An arginine caps a row of isoleucines along one helix of the target, a bacterial flagellar FlbD family protein. Beside that helix runs a strand whose backbone is available for pairing. The binder was a nanobody, numbered here sequentially along its chain. All structures and binding outcomes were computed, with no experimental measurement behind them.

Target: MIKLTRLNGSELYLNQDLIKSIEEKPDTTIELINGDRILVREQPDEIIDRIIAFRLRIVRLAGGDAQTTQSNVKSTNSFSFFPYF

Starting nanobody: QVQLQESGGGLVQAGGSLRLSCAASGRTDSLLFIGWFRQAPGKEREFVATVLLEFGIFVYADFVKGRFTLSRDNAKNMVYLQMNSLKPEDTAVYYCGAATRYGSLKDESNYDYWGQGTQVTVSS

In silico complex, binder last:
Amino acid sequence: MIKLTRLNGSELYLNQDLIKSIEEKPDTTIELINGDRILVREQPDEIIDRIIAFRLRIVRLAGGDAQTTQSNVKSTNSFSFFPYF
Amino acid sequence: QVQLQESGGGLVQAGGSLRLSCAASGRTDSLLFIGWFRQAPGKEREFVATVLLEFGIFVYADFVKGRFTLSRDNAKNMVYLQMNSLKPEDTAVYYCGAATRYGSLKDESNYDYWGQGTQVTVSS
């Protein structure tokens, strides 16, 4: 779940797996896989950053060692989806 | 290394449609974004649309306004840009780009690999 802000300032928690597409029109519009649309204050890059950050938190909570220095390629590959910019 | 090859450009009348294709080959398992930019004469390259490959999320520039649809075929390592309701201002060279690091999806400097471009010309 990622936390987002509706245009009216109310908060929502969205399951990122439901997101189909993101577009600015000029407000950020999230289209869900069911065709519903949600307008939010966050820009597309901010939404993507939150999705990536959530993935990183899940990996850490699953006991995965994000320290991949003794890791093999498979651990590095999983971590590579969460880049440092 | 990754190689990108665009196809599907051409001349079309205003209101018409084109479908651009981008074929990715090489070490495609490291790609995080693949998408489209365009460059009109005398202008800088501007973002059109991209897909986050791990998440299957499509992101579009504001000028698209529902006219373009990005899609992909993972089995063929293909990304498609369906362009409908084309306008003369859509005339540009369209480039396929791919990124191996997360960053600003609209910033061309974040994309590590580029195709040679395909010309799209929309006549009035």
């Amino acid at each position: 779940m990622i936390k987002l802000t509706r245009l009216n300032g109310s908060e929502l928690y969205l399951n990122q797996d439901l997101i189909k597409s993101i577009e600015e029109k000029p407000d950020t519009t999230i289209e869900l896989i069911n065709g519903d649309r949600i307008l939010v204050r966050e820009q597309p890059d901010e939404i993507i950053d939150r999705i990536i950050a959530f993935r990183l938190r899940i990996v850490r909570l699953a006991g995965g060692d994000a320290q991949t220095t003794q890791s093999n390629v498979k651990s590095t590959n999983s971590f590579s989806f969460f880049p440092y910019f | 290394q990754v190689q990108l090859q665009e196809s599907g450009g051409g001349l079309v009348q205003a209101g018409g449609s084109l479908r651009l294709s981008c074929a990715a080959s090489g070490r495609t398992d490291s790609l995080l974004f693949i998408g489209w930019f365009r460059q009109a004469p005398g202008k800088e390259r501007e973002f059109v649309a991209t897909v986050l490959l791990e998440f299957g999320i499509f992101v579009y520039a504001d000028f698209v306004k529902g006219r373009f649809t990005l899609s992909r075929d993972n089995a063929k390592n293909m990304v498609y840009l369906q362009m409908n309701s084309l306008k003369p201002e859509d005339t540009a060279v369209y480039y396929c780009g791919a990124a191996t690091r997360y960053g600003s999806l609209k910033d061309e400097s974040n994309y590590d690999y580029w195709g040679q471009g395909t010309q799209v010309t929309v006549s009035s």

## Leu32Asn and Ile57Glu

Together, Leu32Asn and Ile57Glu reduced predicted engagement relative to the starting design, and no reliable pose emerged. Leu32 in CDR1 had made no steady contact, whereas Ile57 in CDR2 had rested on target Ile19 and Ile22. Burying a carboxylate there was probably costly, though Asn32 may have contributed.

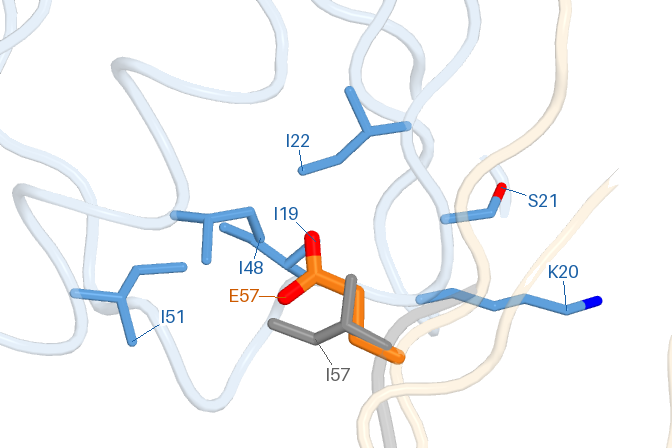
Ile57Glu overlaid on the earlier pose near target Ile19 and Ile22, with the old side chain gray, the new orange and target residues blue. Only one of the repeated predictions is pictured each time, with dashes for its possible hydrogen bonds; the text counts only contacts that most of the models share.

## Leu32Tyr and Leu105Lys

In a word, the prediction for Leu32Tyr with Leu105Lys was worse. The model could not place this variant confidently. Leu105 in CDR3 had covered target Ile48, a greasy surface presumably ill suited to lysine's charge, but the tyrosine's share remained unknown.

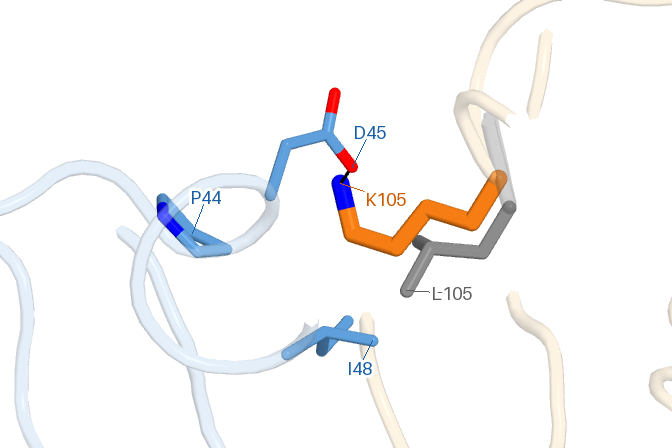
Leu105Lys beside target Pro44, Asp45 and Ile48.

## Phe55Trp

The Phe55Trp mutant preserved predicted binding. Phe55 in CDR2 had lain against target Ile51 and Arg55; in a shifted pose, the larger indole also reached Ile52. The extra contact brought no evident benefit, and phenylalanine stayed.

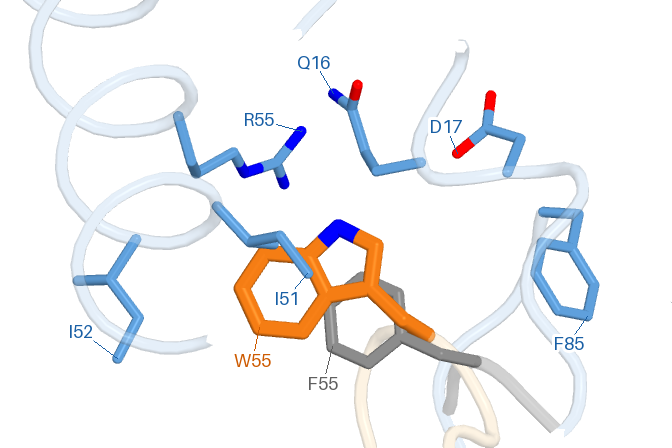
Phe55Trp near target Ile51, Ile52 and Arg55.

## Phe58Trp and Leu105Phe

The Phe58Trp, Leu105Phe variant was judged equivalent in modelled binding. Trp58 kept the backbone hydrogen bonds to target Lys20 and Ile22 and added packing on Lys20 and Ser21, while Phe105 spread from target Ile48 onto Pro44 and Asp45. As the pose moved, binder Tyr60 gained a backbone bond to target Glu24, but binder Ser104 lost its bond to Asp45. Gains and losses may have cancelled, and neither mutation was kept.

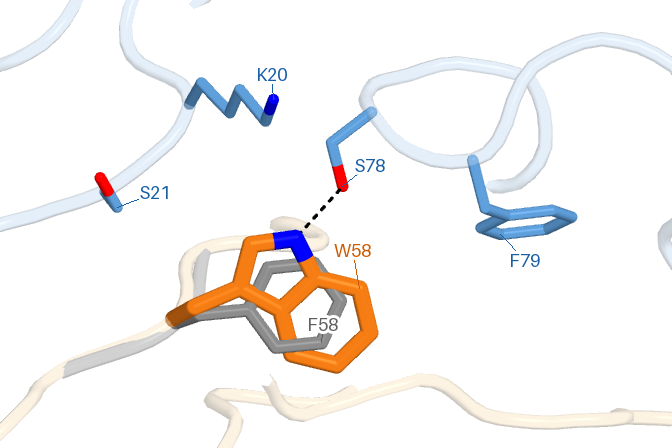
Phe58Trp near target Lys20 and Ser21, with the old binder overlaid on the new pose.

## Leu52Gly and Gly56Asp

Leu52Gly with Gly56Asp lowered predicted engagement and left the pose uncertain. The first removed a CDR2 side chain that had leaned on target Ile48. The second replaced a glycine that only grazed target Lys20. Either lost packing or a strained loop could have been responsible.

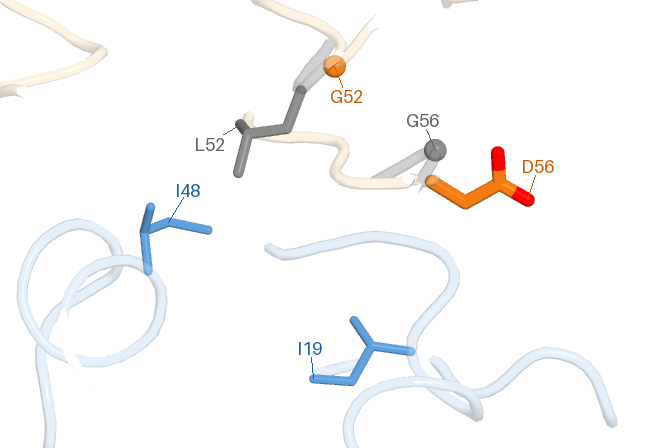
Leu52Gly and Gly56Asp overlaid on the earlier pose near target Ile19 and Ile48.

## Tyr102Leu

I would sum up the prediction for Tyr102Leu as neutral. Leucine took over this CDR3 tyrosine's contact with target Ile52, and a shift brought binder Phe33 onto target Ile48. An aromatic ring seemed unnecessary for covering Ile52, but the working design kept tyrosine.

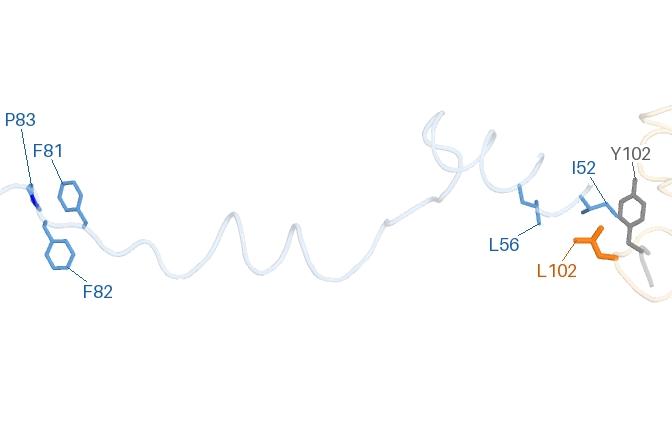
Tyr102Leu near target Ile52, Leu56 and Phe82.

## Glu54Asp and Leu105Asp

Predicted binding diminished with Glu54Asp and Leu105Asp, and no convincing complex formed. Glu54 in CDR2 had both lain along target Arg55 and formed a salt bridge with it, which the shorter aspartate might struggle to match. Asp105 again put charge where leucine had covered target Ile48, this time near the like charge of Asp45.

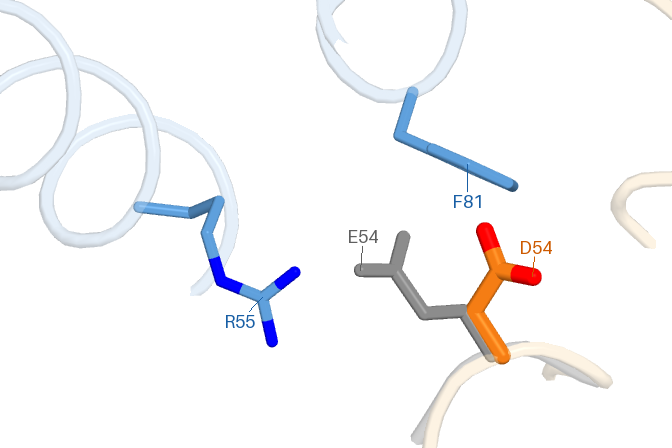
Glu54Asp overlaid on the earlier pose near target Arg55 and Phe81.

## Phe58Val

Set against the working design, Phe58Val was predicted to bind better. Valine retained the backbone bonds to target Lys20 and Ile22. The pose shifted, framework residues Tyr60 and Asp62 both gained backbone bonds to target Glu24, and Asp62 met target Lys25. Valine favors extended backbone and plausibly helped lengthen the strand pairing. This became the working design.

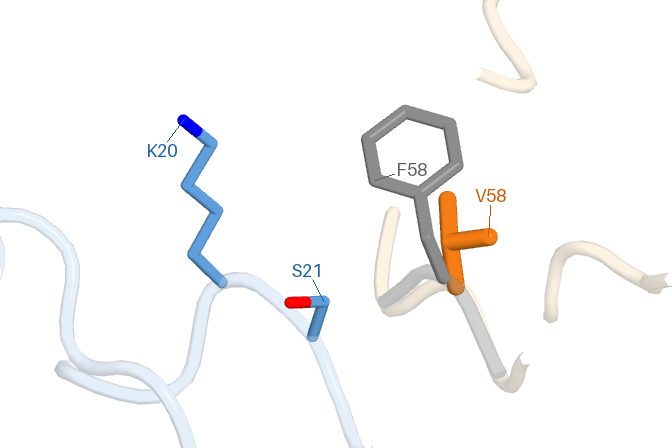
Phe58Val beside target Lys20 and Ser21.

## Ile34Thr and Tyr102His

Ile34Thr with Tyr102His improved predicted engagement, and both were carried forward. Position 34 in CDR1 made no steady contact before or after. His102 still covered target Ile52 and added a hydrogen bond to Asp49, suiting a spot where hydrocarbon borders acid. Binder Phe33 gained target Ile48 and Leu105 gained Asp45, while binder Asp62 lost its packing on Glu24. Histidine offered the likelier explanation, but was not tested alone.

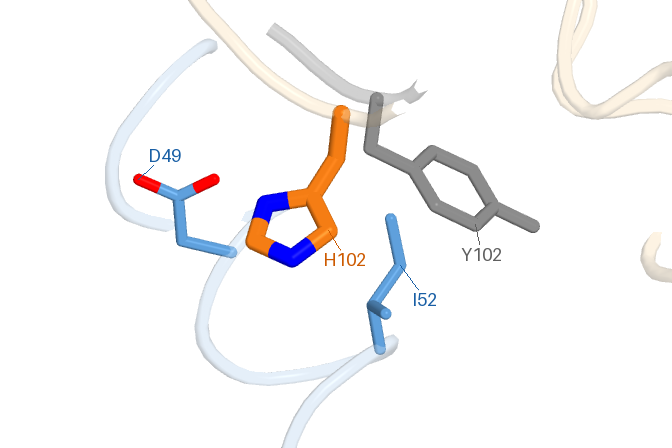
Tyr102His beside target Asp49 and Ile52.

## Asp29Phe

For Asp29Phe, the one-word prediction was worse. Neither side chain at this CDR1 position held a steady contact, yet the pose moved, pulling binder Phe33 off target Ile48 and Leu105 off Asp45. The effect appeared indirect, perhaps through loop shape.

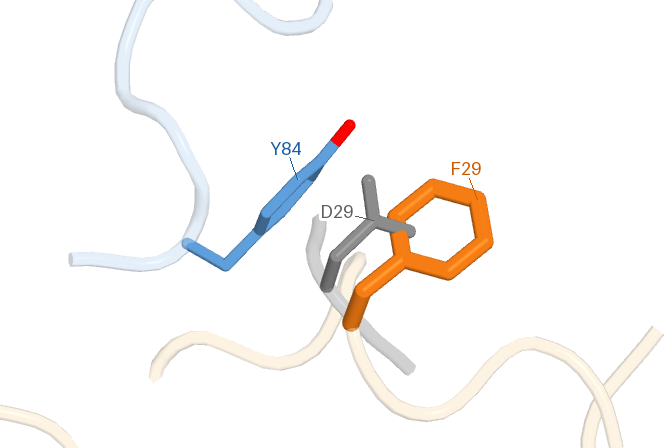
Asp29Phe near target Tyr84.

## Thr34Val and His102Tyr

The Thr34Val, His102Tyr mutant showed diminished binding in the model. Val34 stayed clear of the target, and Tyr102 kept target Ile52 but gave up the Asp49 bond. With a shift in pose, the binder's Phe33 contact with Ile48 and Leu105 contact with Asp45 also disappeared. This fitted a role for histidine without excluding one for threonine.

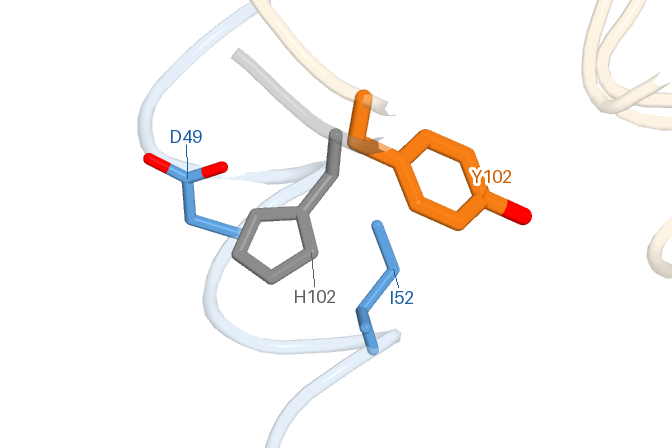
His102Tyr beside target Asp49 and Ile52.

## Phe55Tyr and Lys106Arg

Phe55Tyr with Lys106Arg was judged worse in predicted binding. Tyr55 still touched target Ile51 and Arg55, and Arg106 in CDR3 kept the salt bridge to target Glu24 while adding packing. The losses lay elsewhere: binder Phe33, His102 and Leu105 let go of target Ile48, Asp49 and Asp45, respectively. The local contacts did not explain why.

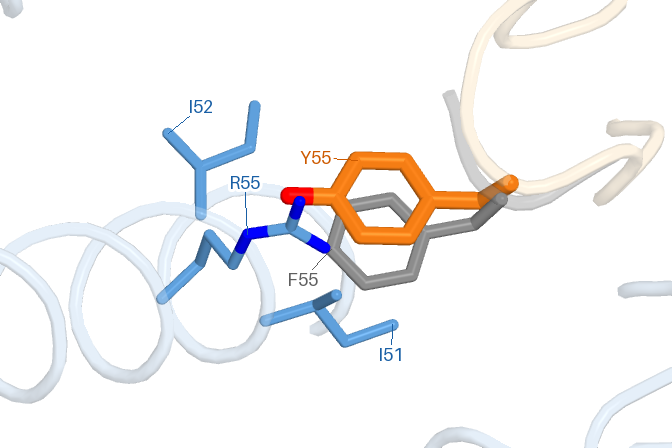
Phe55Tyr near target Ile51, Ile52 and Arg55.

## Val58Phe and His102Tyr

Val58Phe with His102Tyr sharply reduced predicted engagement. Phe58 kept its backbone bonds, but Tyr102 lost the bond to target Asp49. In the shifted pose, binder Phe33 and Val59 left target Ile48, and Phe55 left Arg55. Thr34 was still present, so it evidently could not sustain the gains alone.

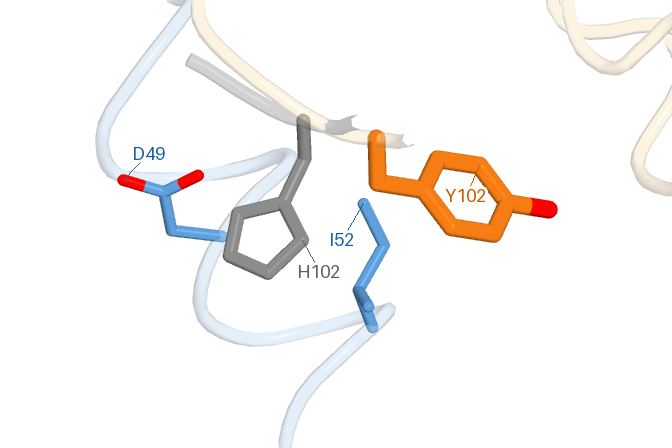
His102Tyr near target Asp49 and Ile52.

## Ile57Phe and Val58Leu

Ile57Phe with Val58Leu came out far worse in the prediction, with no dependable pose. Phenylalanine may have crowded the space Ile57 had filled against target Ile19 and Ile22. Leucine, less inclined to form strands than valine, may also have weakened the neighboring backbone pairing.

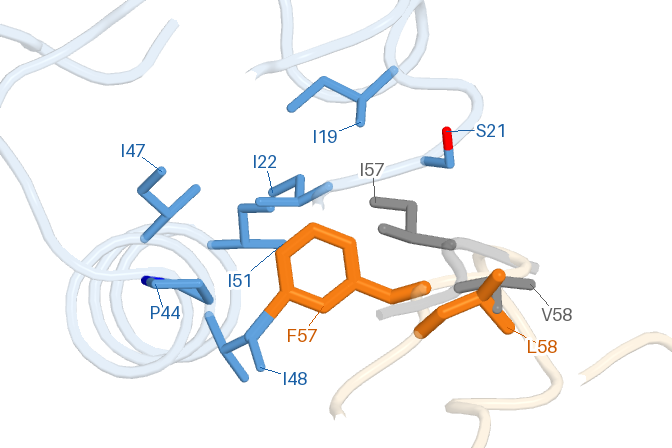
Ile57Phe and Val58Leu near target Ile19, Ser21 and Ile22.

## Ser104Tyr

Ser104Tyr left predicted binding about the same and was not adopted. The CDR3 serine had hydrogen-bonded to target Asp45, which tyrosine merely brushed, suggesting that this bond was dispensable.

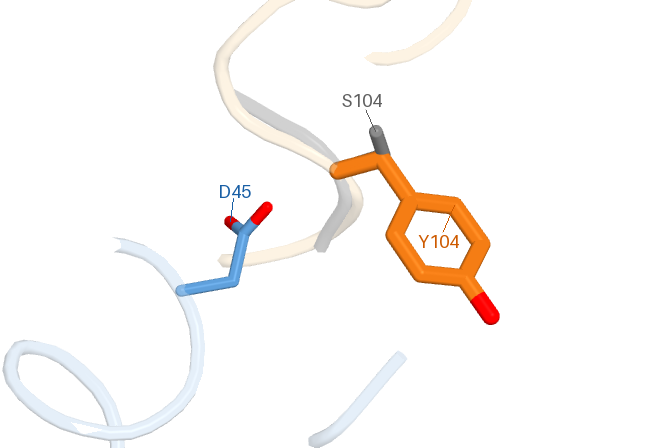
Ser104Tyr beside target Asp45, with the old binder overlaid on the new pose.

## His102Leu and Lys106Tyr

The His102Leu, Lys106Tyr variant was predicted to bind worse than the working design. Leu102 held target Ile52 but could not bond to Asp49. Tyr106 traded the salt bridge for packing on target Glu24, Pro44 and Asp45, and binder Leu105 lost Asp45 and Ile48. The added packing apparently failed to make up for these losses.

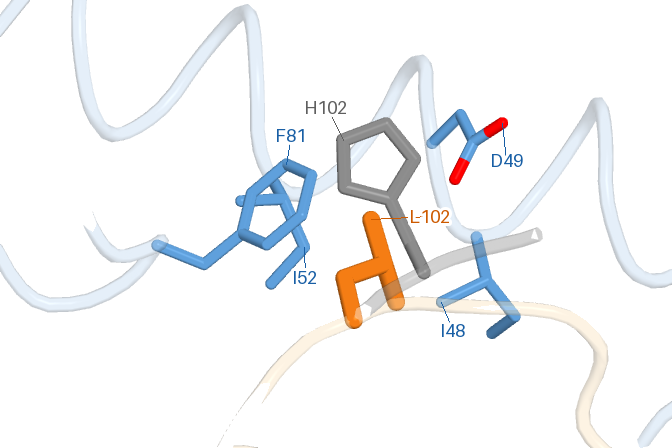
His102Leu near target Ile48, Asp49 and Ile52.

## Gly103Lys and Ser109Ala

Gly103Lys with Ser109Ala enhanced predicted engagement, and both CDR3 mutations were kept. Position 103 only skimmed target Asp45 before and after, and position 109 had no steady contact, so direct contacts did not account for the gain. Positive charge near the acidic helix or a steadier loop might have helped.

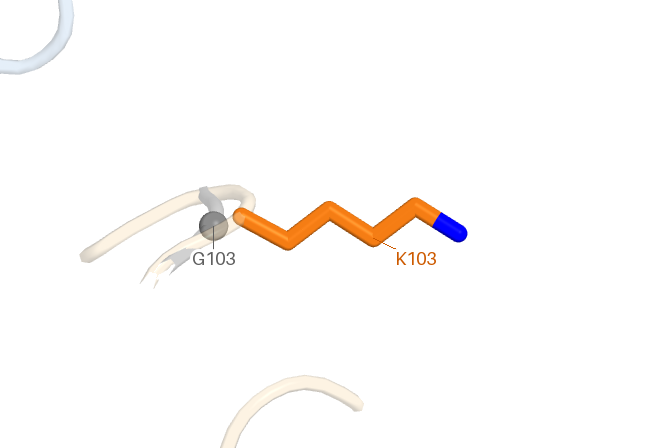
Gly103Lys with the old binder overlaid on the new pose, and no target residue close enough to draw.

## The final design

That variant was the best overall, carrying Ile34Thr, Phe58Val, Tyr102His, Gly103Lys and Ser109Ala. It was predicted to bind far better than the start, with a confidently modelled interface.

Final nanobody: QVQLQESGGGLVQAGGSLRLSCAASGRTDSLLFTGWFRQAPGKEREFVATVLLEFGIVVYADFVKGRFTLSRDNAKNMVYLQMNSLKPEDTAVYYCGAATRHKSLKDEANYDYWGQGTQVTVSS

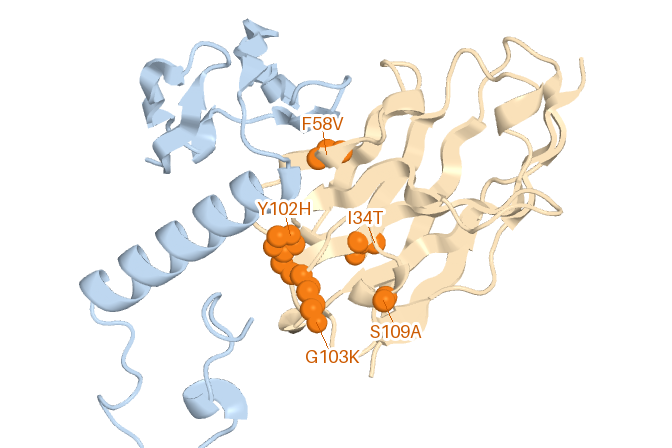
The whole final complex, with the target pale blue, the binder pale orange and side chains that differ from the start as orange spheres.

The predictions favored a binder that paired with the target strand, through backbone bonds from Val58 and Tyr60 to target Lys20 and Ile22, with a compact, branched side chain at 58. They also favored hydrophobic cover for the target's isoleucines: binder Ile57 on Ile19 and Ile22, Phe33, Val59 and Leu105 on Ile48, Phe55 on Ile51, and Leu32 on Ile52. Around that core, binder His102 bonded to target Asp45 and Asp49, while Glu54 and Lys106 formed salt bridges with target Arg55 and Glu24.

The models argued against charge at binder positions 57 and 105, a larger ring at 57, and giving up Leu52 or His102, although each warning came from paired mutations. Phenylalanine at 29 was unfavorable on its own, and larger aromatics at 55 and 104 offered no predicted gain.